# Tuning an antibody Fv against HPr

The binder covers a surface of the phosphocarrier protein HPr made mostly of β-strands, together with a loop that joins two of them.

Target sequence: MTARTVTLGSKSGLHARPAAMFVQKAKSFQSQISLSKNDKTVNGKSILSVISLGALKGDQVLLQTNGEDADAALENLAGLLEQDLG

Starting Fv: VH: EVQLVQSGAEVKKPGASVKVSCKASGYTFSVSTLHWVRQAPGQGLEWIGGIHPRLGTKKYRQKFQGRVTMTADTSTSTVYMELSSLRSEDTAVYYCARNLFIIDGRIIRLYNAVWGQGTLVTVSS VL: DVQVTQSPSSLSASVGDRVTITCRSSQSALDDDGQNQLSWYLHKPGKAPQLLIYEASIRASGVPDRFSGSGSGTDFTLTISSLQPEDFATYYCMQRRGGSLTFGQGTKVEIK

Backbone model:
Amino acid sequence: MTARTVTLGSKSGLHARPAAMFVQKAKSFQSQISLSKNDKTVNGKSILSVISLGALKGDQVLLQTNGEDADAALENLAGLLEQDLG
Amino acid sequence: EVQLVQSGAEVKKPGASVKVSCKASGYTFSVSTLHWVRQAPGQGLEWIGGIHPRLGTKKYRQKFQGRVTMTADTSTSTVYMELSSLRSEDTAVYYCARNLFIIDGRIIRLYNAVWGQGTLVTVSS
Amino acid sequence: DVQVTQSPSSLSASVGDRVTITCRSSQSALDDDGQNQLSWYLHKPGKAPQLLIYEASIRASGVPDRFSGSGSGTDFTLTISSLQPEDFATYYCMQRRGGSLTFGQGTKVEIK
């Protein structure tokens, strides 16, 4: 139920450092985390899965969170995705 | 659990359009593409297309390109499929369907599929 | 375009028989994670299709263990080890690739 469409702000999209930062932060939440682009959905706590999404700066992704801390995870991770982390 | 409830049967004349709805209820972790599949009398299952209800991403089978439009209304959790320029060959039961996914280790894995009850669309003069 | 062909198109069998249905795709069903995006469905008149097998070999919840799936890549098999009265139906394989679904033409299993 907790979901938000987010536009990626990082120049590298979800690759290299921005992807690593997202996954590290996602792992700090109890909630299950997923990211979707087009018809592909990946585990937001898996670096290989996140990179495989092929998401670039300016792409829209759907962030979904589920668990006791789902609202906090959504706000924090959405903010991270929108920032330019390089 | 997740349920898909479709709009009721329709009777249409050739050349008209029909709009079938599919309302989702129940909680799902992963919002996924909702697919439309039909079965004409004496025929097999035929995929029409799909729409991701949050991202708006659509894909239609080439056969239906130009005649089918899928839309989603997130406020009502409802997806619509509209088929135009109807012919008698479009007489069929139309289903909506969605795969349900769960995180299984590092991958996302299907654990179930949900189908609507079907909507009979009859096209006749 | 993906093409999916089932064999046979129909068969007659008795309760207790072992039934084998094959499915061949023109394009590999393996996805980026190495999983076969190939499912088997049971369909009876007046009812929605019922998922039997997903990822080529995994039984869906509540599906009896007499149903099994095998294969990888382009060639797949559904086996019913001992046919029961409720198993007379039409069976479909379905491949998911690139956001598209492709059904086989179906195999009707009829009582002998």
């Amino acid at each position: 139920m907790t979901a938000r469409t987010v536009t990626l702000g990082s120049k590298s999209g979800l690759h290299a450092r921005p992807a690593a930062m997202f996954v590290q932060k996602a792992k700090s939440f109890q909630s299950q985390i997923s990211l979707s682009k087009n018809d592909k959905t990946v585990n937001g706590k898996s670096i290989l899965s996140v990179i495989s999404l092929g998401a670039l700066k300016g792409d829209q992704v759907l962030l979904q969170t589920n668990g006791e801390d789902a609202d906090a995870a959504l706000e924090n991770l959405a903010g991270l995705l929108e920032q330019d982390l390089g | 659990e997740v349920q898909l409830v479709q709009s009721g049967a329709e009777v249409k004349k050739p050349g008209a359009s029909v709009k079938v709805s599919c309302k989702a209820s129940g909680y799902t972790f992963s919002v996924s593409t909702l697919h439309w599949v039909r079965q004409a009398p004496g025929q097999g299952l035929e995929w029409i297309g799909g729409i991701h209800p949050r991202l708006g991403t659509k894909k239609y089978r080439q056969k239906f390109q130009g005649r089918v439009t899928m839309t989603a209304d997130t406020s009502t959790s409802t997806v619509y499929m509209e088929l135009s320029s109807l012919r008698s060959e479009d007489t069929a039961v139309y289903y909506c369907a969605r795969n349900l996914f769960i995180i299984d280790g590092r991958i996302i894995r299907l654990y179930n599929a949900v189908w609507g009850q079907g909507t009979l669309v009859t096209v006749s003069s | 375009d993906v093409q999916v062909t089932q064999s046979p198109s129909s068969l007659s069998a008795s309760v207790g028989d072992r039934v084998t249905i094959t499915c061949r795709s023109s394009q590999s069903a393996l996805d980026d994670d190495g999983q076969n995006q190939l499912s088997w469905y049971l369909h009876k008149p007046g009812k929605a299709p019922q998922l039997l097998i997903y990822e080529a070999s995994i039984r869906a919840s509540g599906v009896p263990d007499r149903f099994s799936g095998s294969g990888s890549g382009t060639d797949f098999t559904l086996t019913i080890s001992s046919l029961q009265p409720e198993d007379f139906a039409t069976y479909y394989c379905m491949q998911r690739r690139g956001g598209s679904l492709t059904f086989g033409q179906g195999t009707k299993v009829e009582i002998k």

Every effect described here rests on a computed assessment of a predicted interface, so neither structures nor outcomes are measured. Binder residues carry the label VH or VL, and all others belong to HPr. Numbering is sequential along each chain rather than by an antibody scheme. Each design is made from and compared with the reference, the best design so far.

## Design 1

Problem: VH R54, in CDR-H2, rests against HPr L62. Explain what VH R54Q does to binding.

Solution: It greatly impairs predicted binding. No reliable pose emerges, so contacts cannot show why, although arginine's length or charge may matter.

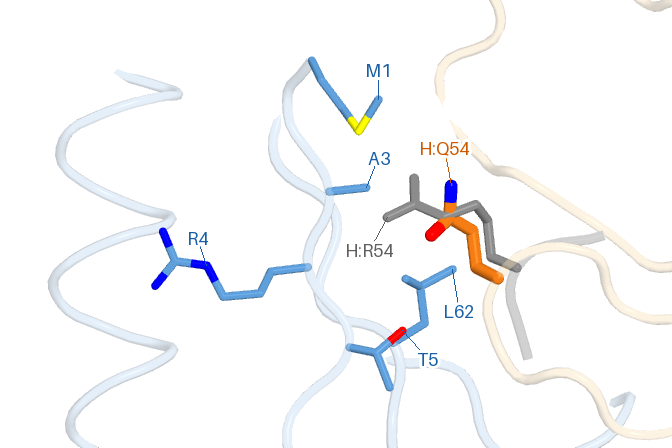
VH R54Q near HPr A3, T5 and L62, with the old side chain gray, the new one orange and target residues blue. Dashes in these pictures mark polar contacts in a single prediction; the text follows the consensus of the predictions, so the two can differ.

## Design 2

Problem: VH F29, in CDR-H1, lies against HPr Q32, S34 and N66. What is the verdict on VH F29R?

Solution: Beneficial in the prediction, and this becomes the reference. The arginine only grazes HPr M1 and N66, while VH Y27 stops packing against M1 and VH L55 against N38. These thinner contacts do not explain the gain.

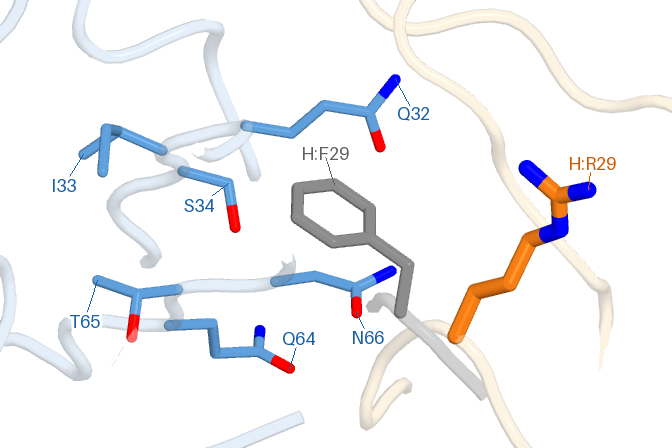
VH F29R beside HPr Q32, S34 and N66.

## Design 3

Problem: VH S30 brushes HPr Q64, VH I103 sits against Q32 and N43, and VL L101 has no lasting target contact. What is the net effect of VH S30E/I103W with VL L101R?

Solution: A large net loss in predicted binding. The complex cannot be modelled with confidence, and no single mutation can be blamed.

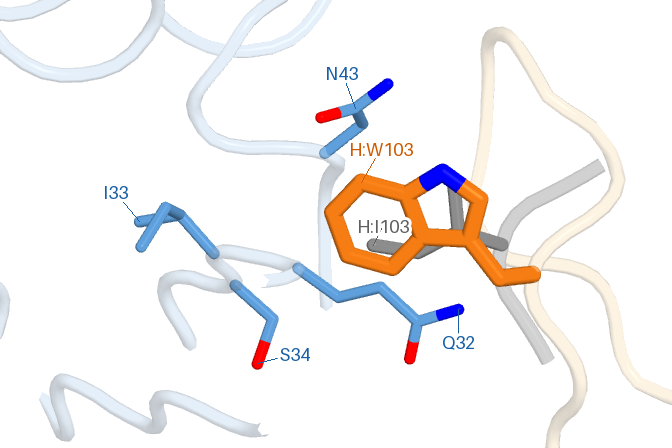
VH I103W with HPr Q32, I33, S34 and N43.

## Design 4

Problem: In CDR-H3, VH N99 has no stable hold on the target, and VH R106 makes a backbone hydrogen bond to HPr S49. Explain what VH N99Q/R106D does to binding.

Solution: It enhances predicted binding, and both mutations join the reference. VH Q99 still lacks a stable contact, and VH D106 only skims HPr N43, S46 and S49. VH F101 now settles against S34, T41 and Q64, while VH I103 and VH I108 lose their packing with N43. The loop may shift to seat its phenylalanine on the strands, but neither mutation can be credited alone.

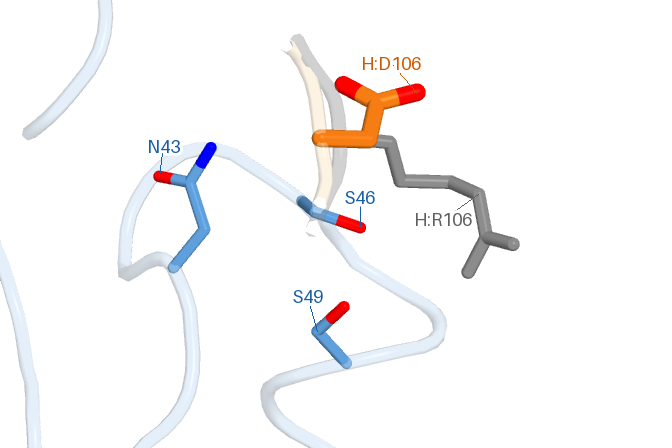
VH R106D near HPr N43, S46 and S49.

## Design 5

Problem: VH I103 touches HPr Q32, VH I108 lies on T41 and V42, and VL L101 makes no consistent contact. What is the verdict on VH I103W/I108L with VL L101R?

Solution: Strongly detrimental, as computed. VH W103 hydrogen-bonds to HPr Q32 and covers Q32, I33, S34 and N43. VL R101 forms a salt bridge with D39, which also gains a hydrogen bond from VH T33. However, VH L108 keeps only T41, VH F101 leaves S34 and T41, and VH T57 loses its hydrogen bond to N38. These losses may outweigh the additions.

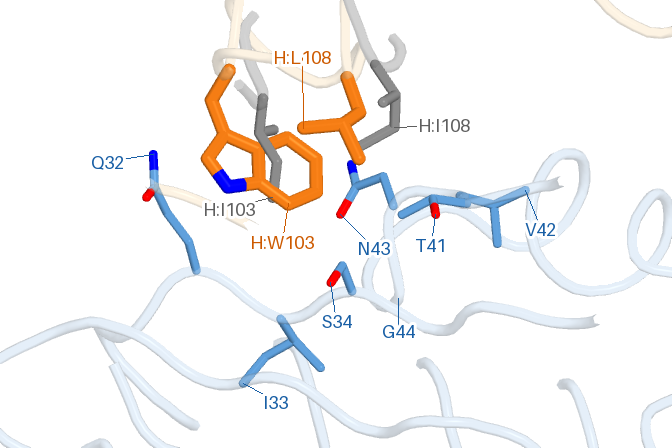
VH I103W/I108L with HPr Q32, S34, T41, V42 and N43.

## Design 6

Problem: VH L110, in CDR-H3, has no persistent contact with HPr. What is the net effect of altering the reference to VH L110E?

Solution: A net loss in modelled binding. The glutamate just reaches HPr T41 and forms no salt bridge. Bringing an unpaired charge toward the interface may carry a desolvation cost.

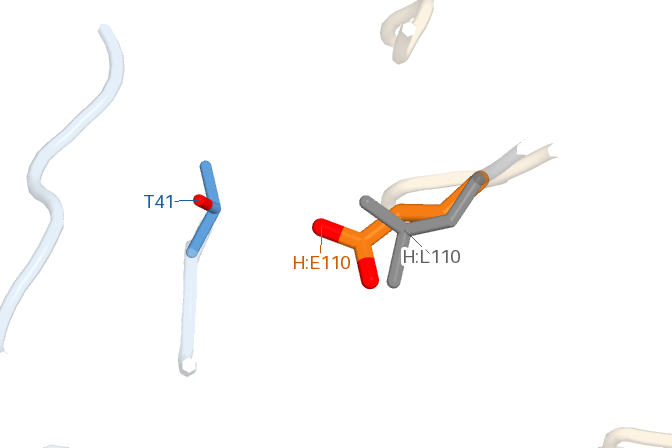
VH L110E beside HPr T41.

## Design 7

Problem: VL L101, in CDR-L3, does not engage the target steadily. Explain what VL L101R does to binding on its own.

Solution: It impairs predicted binding. The arginine pairs with HPr D39, and VH T33 hydrogen-bonds to the same residue. Meanwhile VL G99 loses its backbone hydrogen bond to D39, and VH F101 comes off Q64. In this setting, the salt bridge seems not to repay the rearrangement.

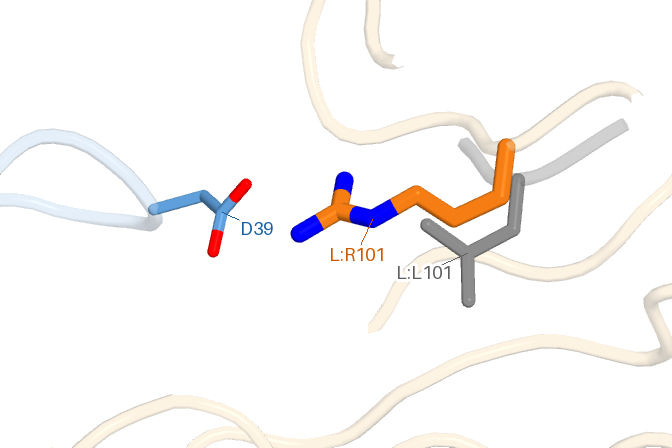
VL L101R with HPr D39.

## Design 8

Problem: VH L55, in CDR-H2, nestles against HPr S36, K37, Q60, V61 and L62. What is the verdict on VH L55I?

Solution: Detrimental in the prediction. Isoleucine retains S36, K37 and L62 but gives up Q60 and V61. It is similarly hydrophobic but branches closer to the backbone, a shape that probably spans the neighbouring strands less well.

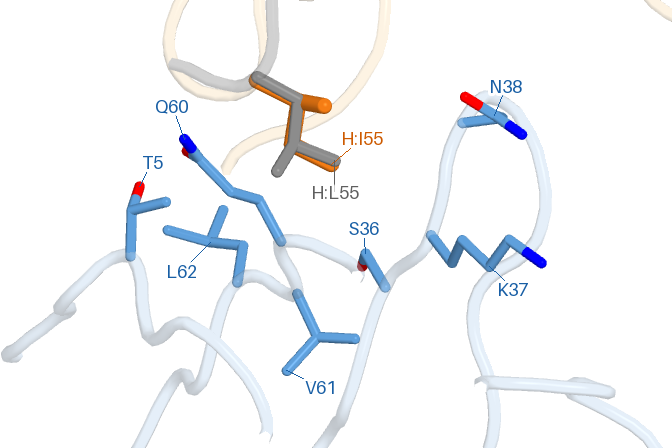
VH L55I among HPr S36, K37, Q60, V61 and L62.

## Design 9

Problem: VH T57 rests on HPr N38 and hydrogen-bonds to it. What is the net effect of VH T57Y?

Solution: A large net loss in computed binding. Tyrosine lies against N38 and D39 without the hydrogen bond. Its bulky ring probably fits this polar loop poorly, holding the hydroxyl too far out to stand in for threonine's.

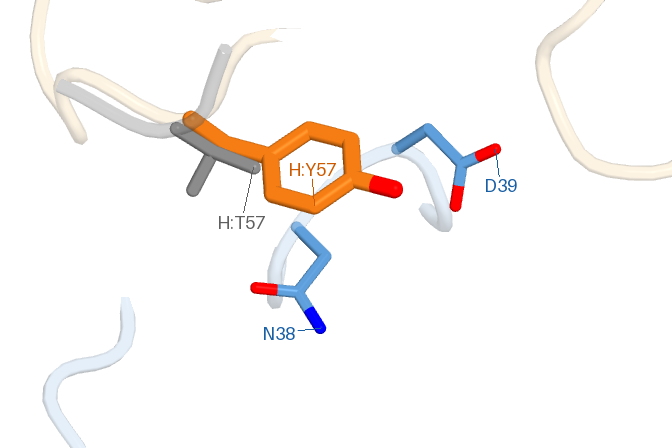
VH T57Y beside HPr N38 and D39.

## Design 10

Problem: VH S30 lightly touches HPr Q64, and VH K58 has no regular target contact. Explain what VH S30E/K58T does to binding.

Solution: It severely impairs predicted binding and leaves no trustworthy pose. Design 3 shares VH S30E and also lacks one, which makes the glutamate a suspect without isolating it.

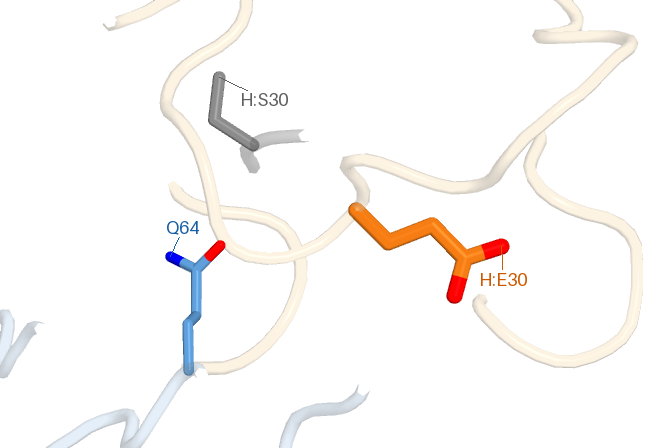
VH S30E near HPr Q64, with the variant laid onto the earlier design's pose.

## Design 11

Problem: VH I103 leans on HPr Q32, while VH L110 and VL L101 have no firm target contacts. What is the verdict on VH I103W/L110E with VL L101R?

Solution: Beneficial, as predicted, and all three mutations enter the reference. VH W103 hydrogen-bonds to HPr Q32 and spreads over Q32, I33, S34 and N43. VH E110 grazes D39, K40 and T41. HPr D39 gains a salt bridge with VL R101 and hydrogen bonds with VH T33 and VH Q99, although VH T57, VH G105 and VL G99 lose hydrogen bonds to the target.

VH L110E and VL L101R are each unfavourable alone, so the gain may come from the broad indole ring or from cooperation among the mutations. Unlike Design 5, this combination retains VH I108 and the packing of VH F101.

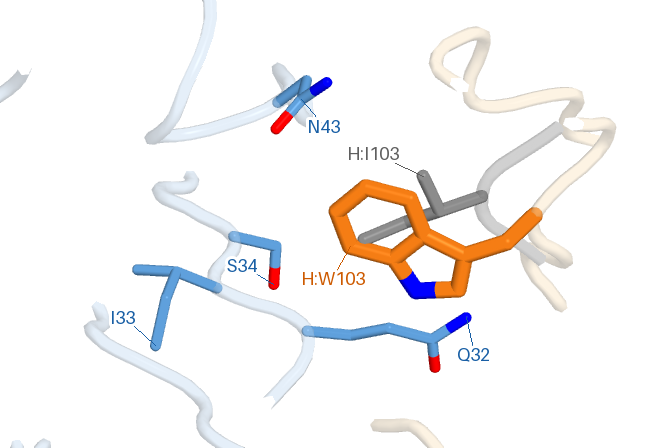
VH I103W against HPr Q32, I33, S34 and N43.

## Design 12

Problem: VH I108 now sits on HPr T41, V42 and N43. What is the net effect of VH I108L?

Solution: A large net loss in predicted binding. Leucine holds only T41, VH F101 slips from S34 and T41, and VH Q99 loses its hydrogen bond to D39. Isoleucine's β-branched shape appears both to fit the strand and to brace CDR-H3, which may also account for Design 5.

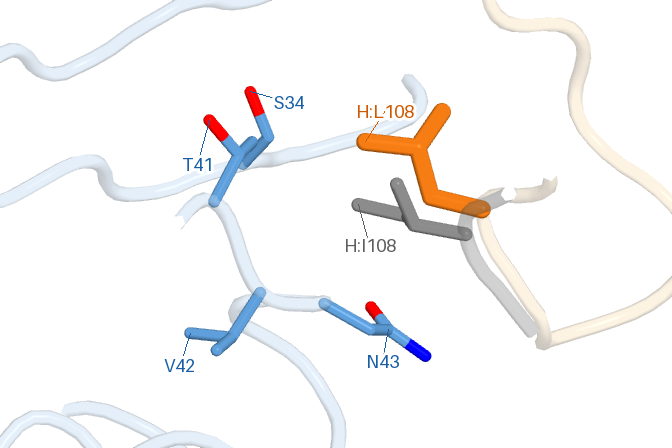
VH I108L with HPr S34, T41, V42 and N43.

## Design 13

Problem: VH R54 still lies against HPr L62. Explain what VH R54V does to binding.

Solution: It sharply impairs modelled binding. Valine keeps the L62 contact, and VH T57 and VH D106 gain interactions, but packing is lost between VH T33 and D39, VH L55 and Q60, and VH F101 and S34. Since glutamine also fares badly, arginine's reach or charge may help position the binder.

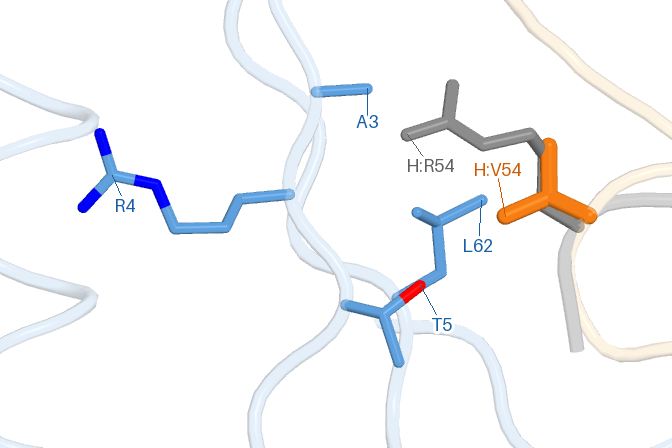
VH R54V near HPr A3, R4, T5 and L62.

## Design 14

Problem: VH V31 touches HPr L62 and makes a backbone hydrogen bond to Q64. VH F101 covers S34, T41 and Q64, and VH D106 makes a backbone hydrogen bond to N43. What is the verdict on VH V31T/F101T/D106Y?

Solution: Strongly detrimental in the prediction. There is no dependable pose to inspect. Replacing two hydrophobic side chains with threonine plausibly weakens the packing, but the tyrosine could also contribute.

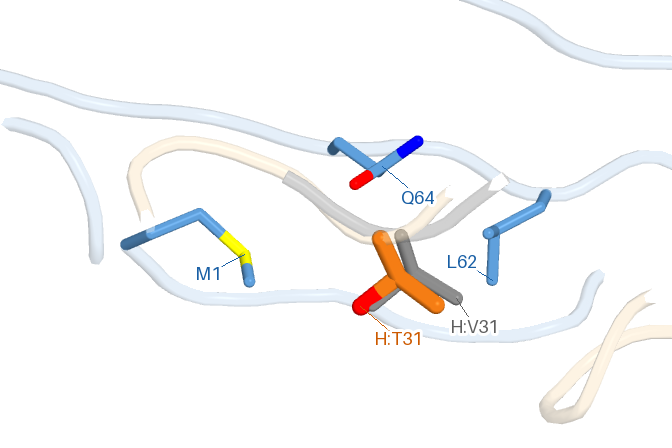
VH V31T near HPr M1, L62 and Q64.

## Design 15

Problem: VH S30 brushes HPr M1 and Q64, and VH F101 lies on S34, T41 and Q64. VL R96 forms a salt bridge with D39 and hydrogen-bonds to its backbone. What is the net effect of VH S30D/F101L with VL R96Y?

Solution: A large net loss in expected binding. VH D30 merely skims S34 and Q64, VH L101 retains only T41, and VL Y96 has no lasting contact. VH V31 and VH T57 also lose packing, and VH Q99 its bond to D39. Reduced strand coverage and a looser grip on D39 are both plausible causes, and cannot be separated here.

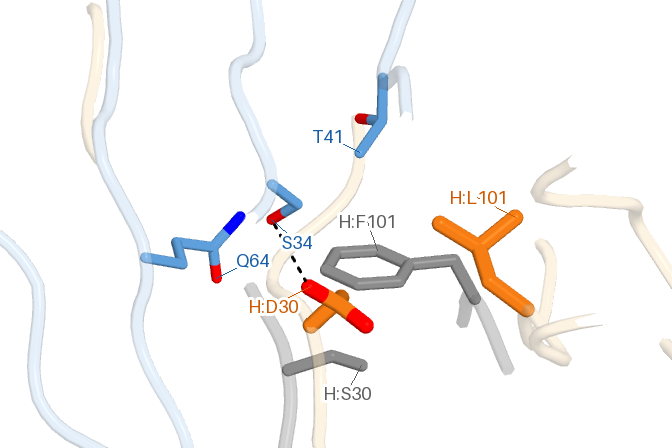
VH S30D/F101L with HPr S34, T41 and Q64.

## The final design

Design 11 is the best overall, carrying VH F29R/N99Q/I103W/R106D/L110E and VL L101R. Its predicted binding is far better than that of the starting Fv, and its interface is modelled with moderate confidence.

Final Fv: VH: EVQLVQSGAEVKKPGASVKVSCKASGYTRSVSTLHWVRQAPGQGLEWIGGIHPRLGTKKYRQKFQGRVTMTADTSTSTVYMELSSLRSEDTAVYYCARQLFIWDGDIIREYNAVWGQGTLVTVSS VL: DVQVTQSPSSLSASVGDRVTITCRSSQSALDDDGQNQLSWYLHKPGKAPQLLIYEASIRASGVPDRFSGSGSGTDFTLTISSLQPEDFATYYCMQRRGGSRTFGQGTKVEIK

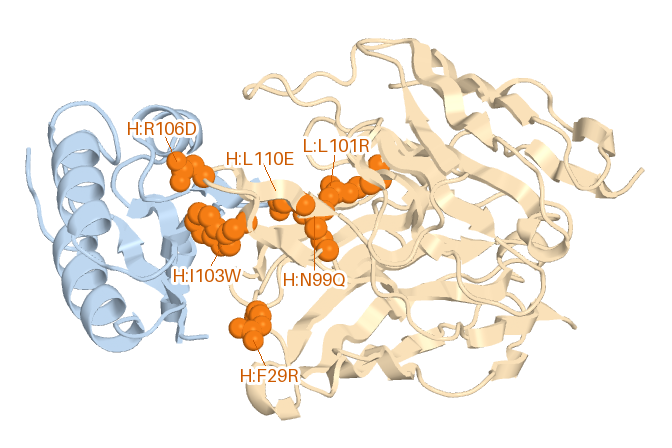
The final complex, with HPr pale blue, the binder pale orange and side chains that differ from the start as orange spheres.

## What HPr wants from a binder

On the strands, the predictions favor closely fitted hydrophobic side chains: aromatic rings at VH 101 and 103 around HPr Q32, S34 and T41, isoleucine at VH 108 along T41 to N43, and leucine at VH 55 between S36 and L62. Beside L62, the best design retains VH V31, and arginine is preferred at VH 54.

At the loop, they favor surrounding HPr D39 with arginines at VL 96 and 101 and hydrogen-bond donors at VH 33 and 99, while VL D32 pairs with K40 and the small VH T57 meets N38. VL R101 and VH E110 are favored only in combination with each other and VH W103.

The predictions argue against swapping leucine and isoleucine at VH 55 or 108, shortening VH R54 to glutamine or valine, and placing tyrosine at VH 57. Acidic residues at VH 30, smaller ones at VH 101 and removal of VL R96 also look risky, though each is seen only alongside other mutations.